Scientist: The target is dUTP diphosphatase, the enzyme that hydrolyzes dUTP to dUMP.

Its sequence is: MKLKIKKLSQNAVIPSYAHPGDAGMDLRSSVDVTIKKGEWVGVPTGVAMEIPDGYVGLIWDKSGLSIKNGLKTLGGVVDAGYRGEVKVGIVNLSNEDYALQAGDKVAQMLIQKVEQPVVEEVDELSDTSRGTGGFGSTGK

The starting minibinder is: GRELMEVLELLAAVVEAAQRKFASGEISLRQYDQAIRVLNMLIRRLARVLKNFEGEEQDRGFRRVARLLRRLLRKVENGEEVSDADAQN

Modelled complex:
Amino acid sequence: MKLKIKKLSQNAVIPSYAHPGDAGMDLRSSVDVTIKKGEWVGVPTGVAMEIPDGYVGLIWDKSGLSIKNGLKTLGGVVDAGYRGEVKVGIVNLSNEDYALQAGDKVAQMLIQKVEQPVVEEVDELSDTSRGTGGFGSTGK
Amino acid sequence: GRELMEVLELLAAVVEAAQRKFASGEISLRQYDQAIRVLNMLIRRLARVLKNFEGEEQDRGFRRVARLLRRLLRKVENGEEVSDADAQN
């Protein structure tokens, strides 16, 4: 599987895995921005992605180190059809304004396989094979 | 203080539980997305408590957020349905 990534700004850093076998790739800010105490910002990464069908992007906090810095990543799901700029929500839970710089890590993204079944409406559901005579078999 | 630290630990716990349950297939993508949406609402509420209150009033706000996070964590761990109401009271 390939993940196609397009840079949307000169300051964008292409996401990469830090080590072989890492579950998530690093997302980095493409801008300098000050996040005021108690506020949040949608931080532009400067990249857009072509996530393959049957997969989803999960935006995740990089670690528990947000306690030391007072910043918290807001999680999110990036659908396979999304072609816009990936943005990362960051909230400042510290007592001070925080100066985020271009190139700083703001999250990790996991590319995760998901099932997308064809939905079929039916009038009835089958009984289970548990042999308990449960709800489906005792409904009479 | 102690109240804020507990909230931050609970945030981390919810995040870890949601990711683990989704990766194992124990919760669906829809359930995961809803848990993350509710978590984000609670994080924004925490930020408002931090910004708008001080002292004992702030600590009461932290304790309220902690209670809501414990409920969310329990629901995620048990595979229970999560809704926007879980970010309230």

Where does the binder sit?

Colleague: Two of its helices lie across strands and loops of the target. All the structures and binding outcomes here are computed predictions, not measurements.

Scientist: In I43L/A47Q, the binder's original Ile43 touches target Lys72, Leu74 and Val91, and its Ala47 touches target Gly38. True or false: this variant binds less tightly than the start.

Colleague: True, it is predicted to bind less tightly. No reliable placement emerges. Crowding is possible, but neither mutation can be singled out.

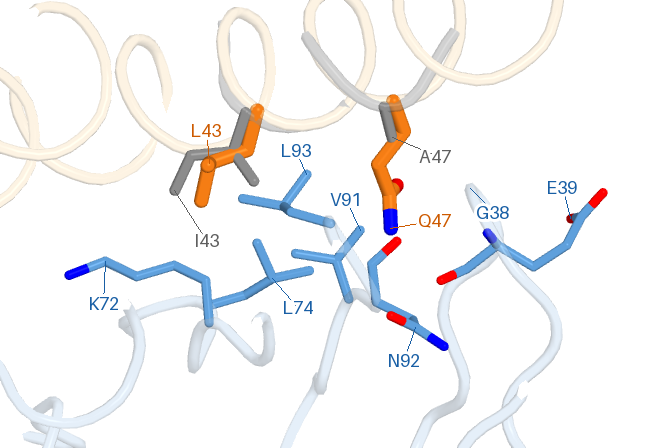
I43L/A47Q overlaid on the starting pose near target Gly38, Lys72, Leu74 and Val91, with old side chains gray, new ones orange and target residues blue. Only one of the repeated predictions is pictured each time, with dashes for its possible hydrogen bonds; a bond that most other predictions lack is treated as absent in the text.

Scientist: Binder Met5 has no steady target contact, while Arg44 rests on target Trp40. Would M5Y/R44L make the complex more or less stable?

Colleague: More stable, as modelled, so this becomes the parent sequence for further mutations. Tyr5 also lacks steady contact, and Leu44 keeps Trp40. Leucine may suit that aromatic surface better than charged arginine, though its contribution isn't isolated.

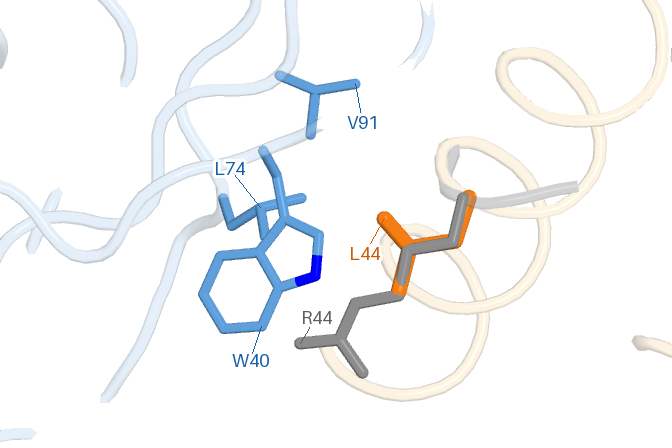
R44L beside target Trp40, Leu74 and Val91.

Scientist: Binder Phe22 lies against target Leu58 and Gln112. Does binding get worse or better with F22Y?

Colleague: Worse, by prediction. Tyrosine keeps both contacts, but binder Leu29 loses target Val77. Accommodating the hydroxyl may disturb neighboring packing.

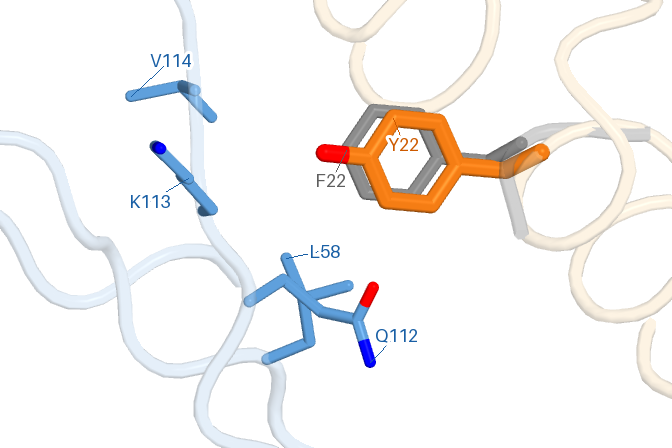
F22Y near target Leu58, Gln112 and Val114.

Scientist: A47M replaces the binder's methyl group against target Gly38. True or false: it binds less tightly than the parent sequence.

Colleague: True, predicted binding is far weaker, with no dependable bound arrangement. The helix probably passes too close to Gly38 to fit methionine.

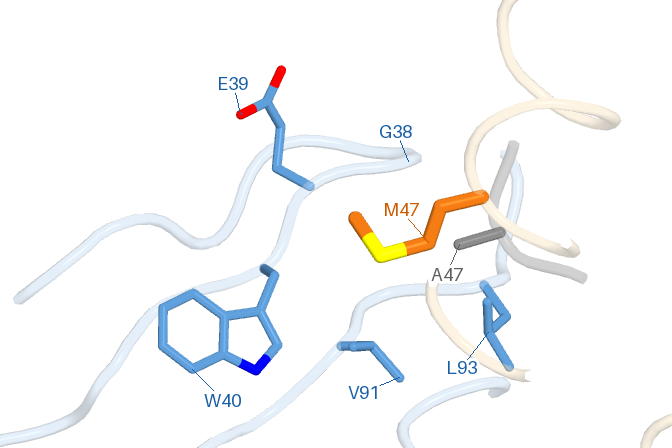
A47M near target Gly38, Val91 and Leu93.

Scientist: Binder Tyr32 touches target Leu58 and hydrogen-bonds to Trp60. Binder Asn40 touches target Leu74 and hydrogen-bonds to the Gly75 backbone. Would Y32M/N40T raise or lower the complex's stability?

Colleague: Lower it, in the prediction, and the binder's position becomes uncertain. Methionine lacks the hydroxyl and threonine has less reach, so either hydrogen bond could suffer.

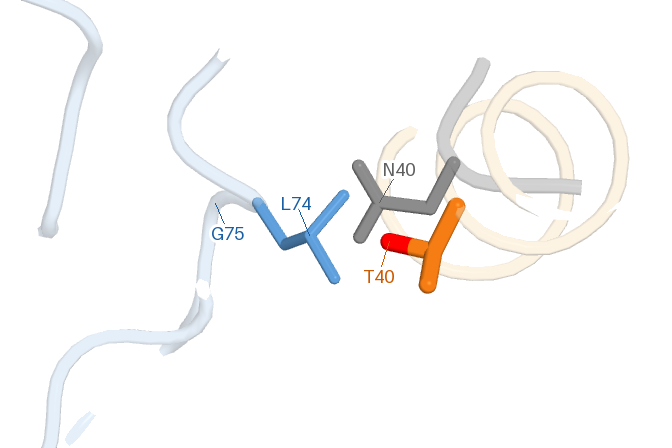
N40T beside target Leu74 and Gly75.

Scientist: Q19F/N40Q changes that same asparagine and binder Gln19, which rests on target Trp60. Is binding worse or better?

Colleague: Much worse, as computed. Without a trustworthy placement, the cause is unclear. Glutamine may be too long for the backbone hydrogen bond, or phenylalanine too bulky beside Trp60.

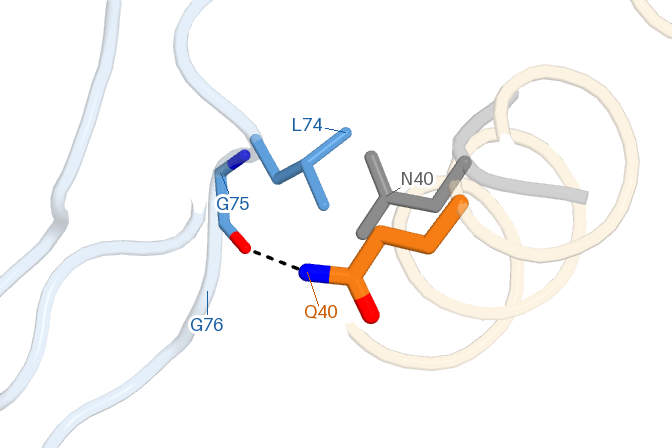
N40Q beside target Leu74, Gly75 and Gly76.

Scientist: I43F changes only the binder isoleucine against target Lys72, Leu74 and Val91. True or false: binding weakens.

Colleague: True, and the predicted loss is large. No convincing complex forms, which suggests too little room for a ring.

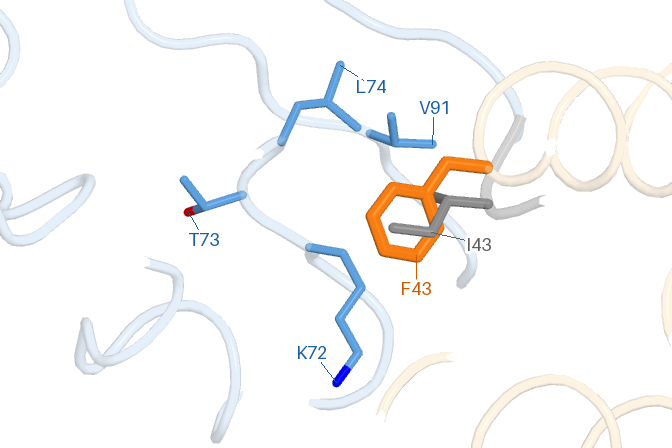
I43F near target Lys72, Leu74 and Val91.

Scientist: V15E/I43A changes that isoleucine along with binder Val15, which grazes target Lys72. Would the complex be more or less stable?

Colleague: Far more stable, by prediction, and this becomes the parent sequence. Glu15 forms a salt bridge with target Lys72, touches Trp60 and Asp61, and hydrogen-bonds to the Asp61 backbone despite the nearby like charge. Ala43 only brushes the target, while binder Leu8 and Leu11 gain target Leu93 and Lys72, respectively. Charge pairing, reduced bulk or both may let the helices settle closer.

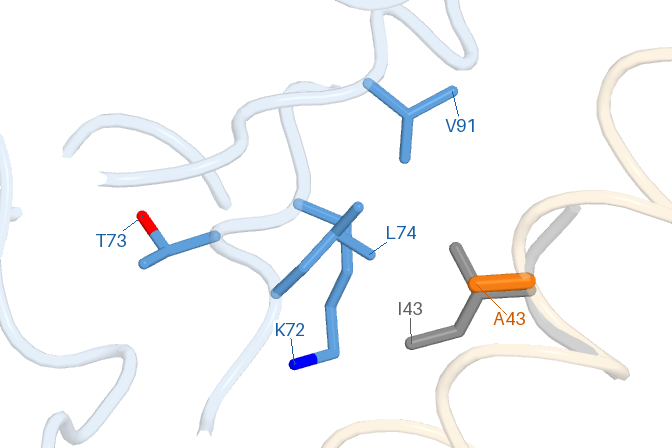
I43A near target Lys72, Leu74 and Val91.

Scientist: Binder Ala43 lightly touches target Lys72, Leu74, Val91 and Leu93. Does A43F make binding worse or better?

Colleague: Far worse, as modelled. The ring contacts target Lys72, Leu74 and Leu93, but binder Leu8 and Leu11 lose their new contacts, and Glu15 loses target Trp60. Bulk here probably props the first helix away.

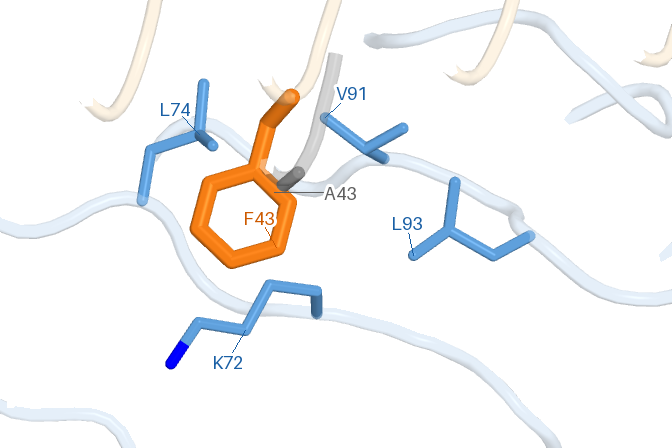
A43F near target Lys72, Leu74, Val91 and Leu93.

Scientist: E15R/A43V replaces that alanine and the binder glutamate paired with target Lys72. True or false: it binds less tightly.

Colleague: True, much less tightly in the prediction. Arg15 forms a salt bridge with target Asp61 but brings positive charge near Lys72. Val43 meets target Lys72, Leu74 and Val91, while binder Leu8 and Leu44 lose contacts. Repulsion and added bulk could both contribute.

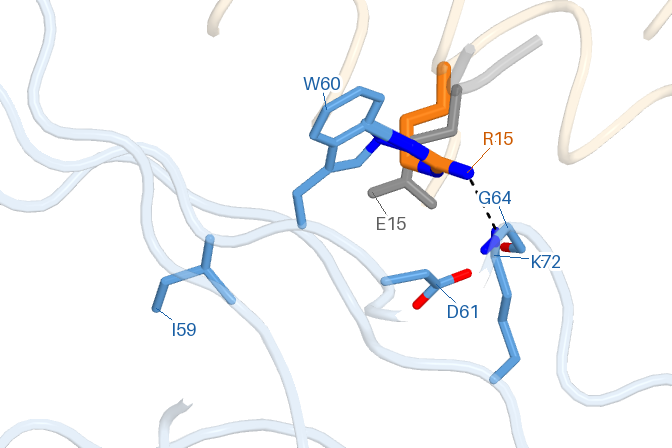
E15R beside target Trp60, Asp61 and Lys72.

Scientist: Binder Leu39 skims target Lys72, and Glu81, in a binder loop, has no steady contact. Would L39Y/E81Q leave the complex more or less stable?

Colleague: Less stable, as computed. Tyr39 only grazes target Asp61, Lys72, Thr73 and Gly75, and Gln81 gains no steady contact. The contacts don't explain the loss.

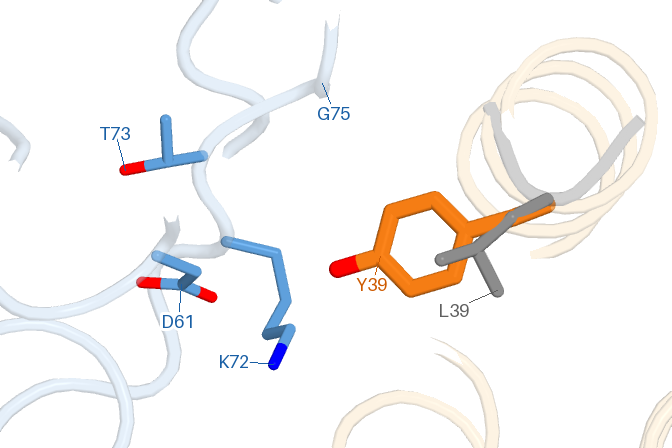
L39Y near target Asp61, Lys72, Thr73 and Gly75.

Scientist: Binder Phe22 now contacts target Leu58, Gln112 and Val114, while Asn40 holds target Leu74 and Gly75. Is F22V/N40H worse or better for binding?

Colleague: It is predicted to be far worse. His40 keeps the backbone hydrogen bond, but Val22 scarcely reaches Leu58. Binder Glu15 loses target Trp60 and its hydrogen bond to Asp61, and binder Asp33 loses target Val77. Valine may leave a gap, or histidine may shift the helices.

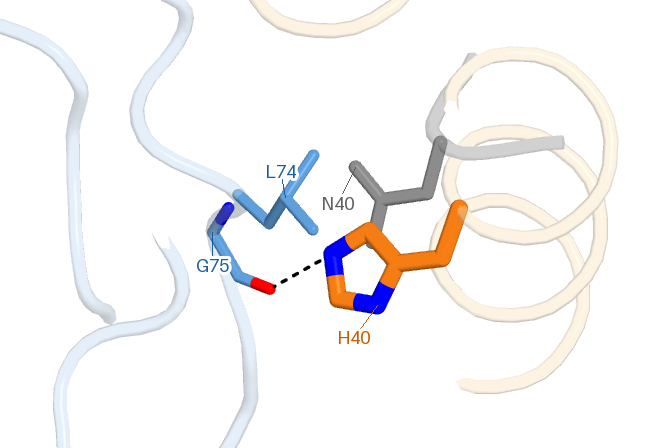
N40H beside target Leu74 and Gly75.

Scientist: F22G/L44Y changes that phenylalanine and binder Leu44, which lies on target Trp40 and Val91. True or false: it binds less tightly than the parent sequence.

Colleague: True, weaker binding is expected. Tyr44 adds target Leu74, and binder Tyr32 gains a hydrogen bond to target Trp60. However, Gly22 hardly touches target Gln112, and binder Glu15 and Leu29 lose contacts. Removing the ring may outweigh the gains.

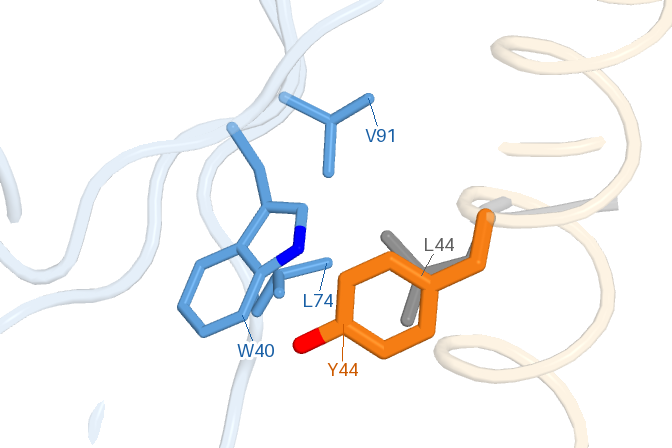
L44Y beside target Trp40, Leu74 and Val91.

Scientist: E15N/L44F changes the same leucine and the binder glutamate against target Trp60, Asp61 and Lys72. Would the complex be more or less stable?

Colleague: Much less stable, by prediction. Phe44 adds target Leu74, but Asn15 keeps only the hydrogen bond to the target's Asp61 backbone, and several contacts elsewhere disappear. The lost salt bridge is a plausible cause, though it isn't isolated.

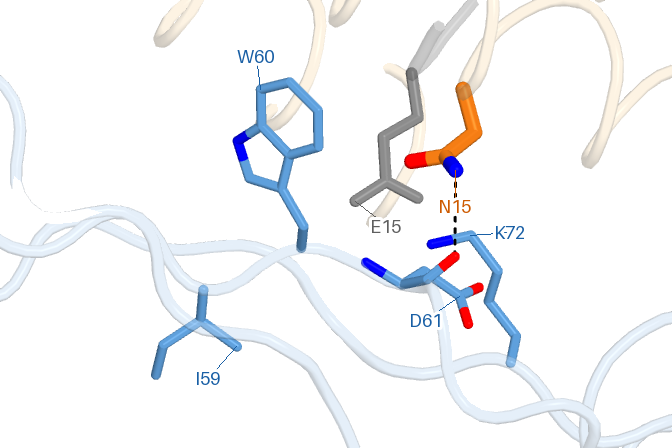
E15N beside target Trp60, Asp61 and Lys72.

Scientist: Binder Tyr32 sits against target Leu58 and Val77, and binder Glu81 has no steady partner. Does Y32F/E81D worsen or improve binding?

Colleague: It worsens predicted binding. Phe32 merely brushes target Leu58 and Trp60, Asp81 finds no steady partner, and binder Leu11, Glu15 and Leu29 lose contacts. Tyrosine's hydroxyl may help seat the ring, since it hydrogen-bonds to Trp60 in some variants.

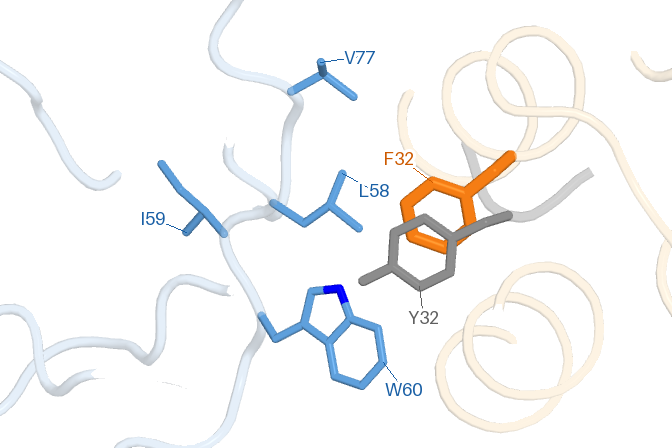
Y32F near target Leu58, Trp60 and Val77.

Scientist: A47G removes the binder methyl group that meets target Gly38. True or false: this variant binds less tightly.

Colleague: False, it is predicted to bind more tightly and becomes the parent sequence. Gly47 lightly touches target Gly38, Val91 and Leu93, while binder Leu50 gains target Lys37 and Ser94. Glycine usually costs helix stability, but a closer approach may repay that here.

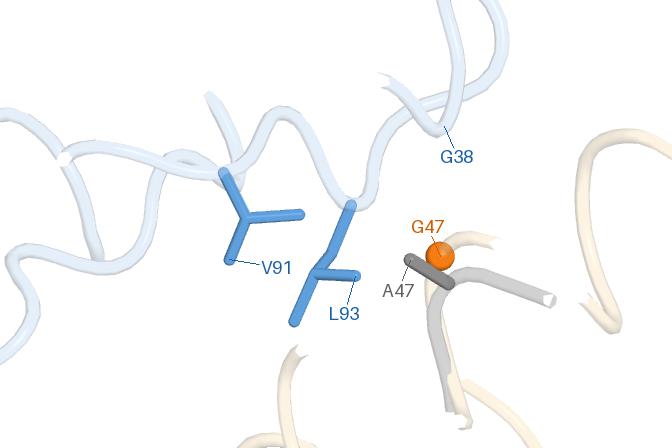
A47G near target Gly38, Val91 and Leu93.

Scientist: Binder Phe22 touches target Leu58 and Gln112, and Leu44 touches target Trp40, Leu74 and Val91. Would F22L/L44K make the complex more or less stable?

Colleague: About equally stable, as modelled, so the parent sequence stays. Leu22 just reaches Leu58, and Lys44 keeps Trp40 and Leu74. Lysine's hydrocarbon stretch may substitute for leucine, but the contacts don't explain why losing the ring is tolerated.

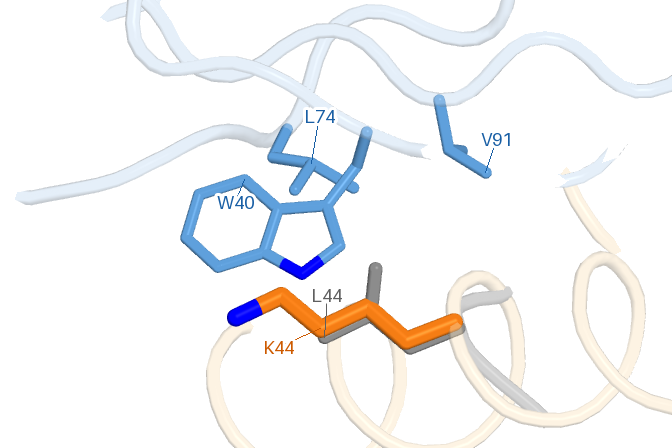
L44K beside target Trp40, Leu74 and Val91.

Scientist: Which variant ranks best overall?

Colleague: The one carrying M5Y/V15E/I43A/R44L/A47G, predicted to bind far better than the start, with a confidently modelled interface.

Its sequence is: GRELYEVLELLAAVEEAAQRKFASGEISLRQYDQAIRVLNMLALRLGRVLKNFEGEEQDRGFRRVARLLRRLLRKVENGEEVSDADAQN

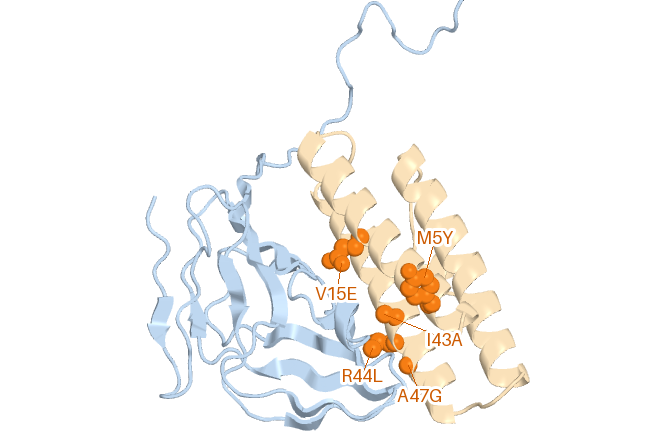
The whole final complex, with the target pale blue, the binder pale orange and side chains that differ from the start as orange spheres.

Scientist: What does this target want from a binder?

Colleague: The predictions favor small residues at binder positions 43 and 47, alanine and glycine, with glutamate at 15 to meet target Lys72 and the Asp61 backbone. Around them, they favor nonpolar packing: binder leucines 8, 46 and 50 on target Leu93, Leu44 on target Trp40, and Phe22 on target Leu58, although Leu22 with Lys44 does about as well. They also favor keeping binder Tyr32 and Asn40, which hydrogen-bond to target Trp60 and the Gly75 backbone.

The clearest things to avoid in the binder are phenylalanine at 43, methionine at 47 and tyrosine at 22. Paired mutations also argue, less directly, against arginine or asparagine at 15 and valine or glycine at 22.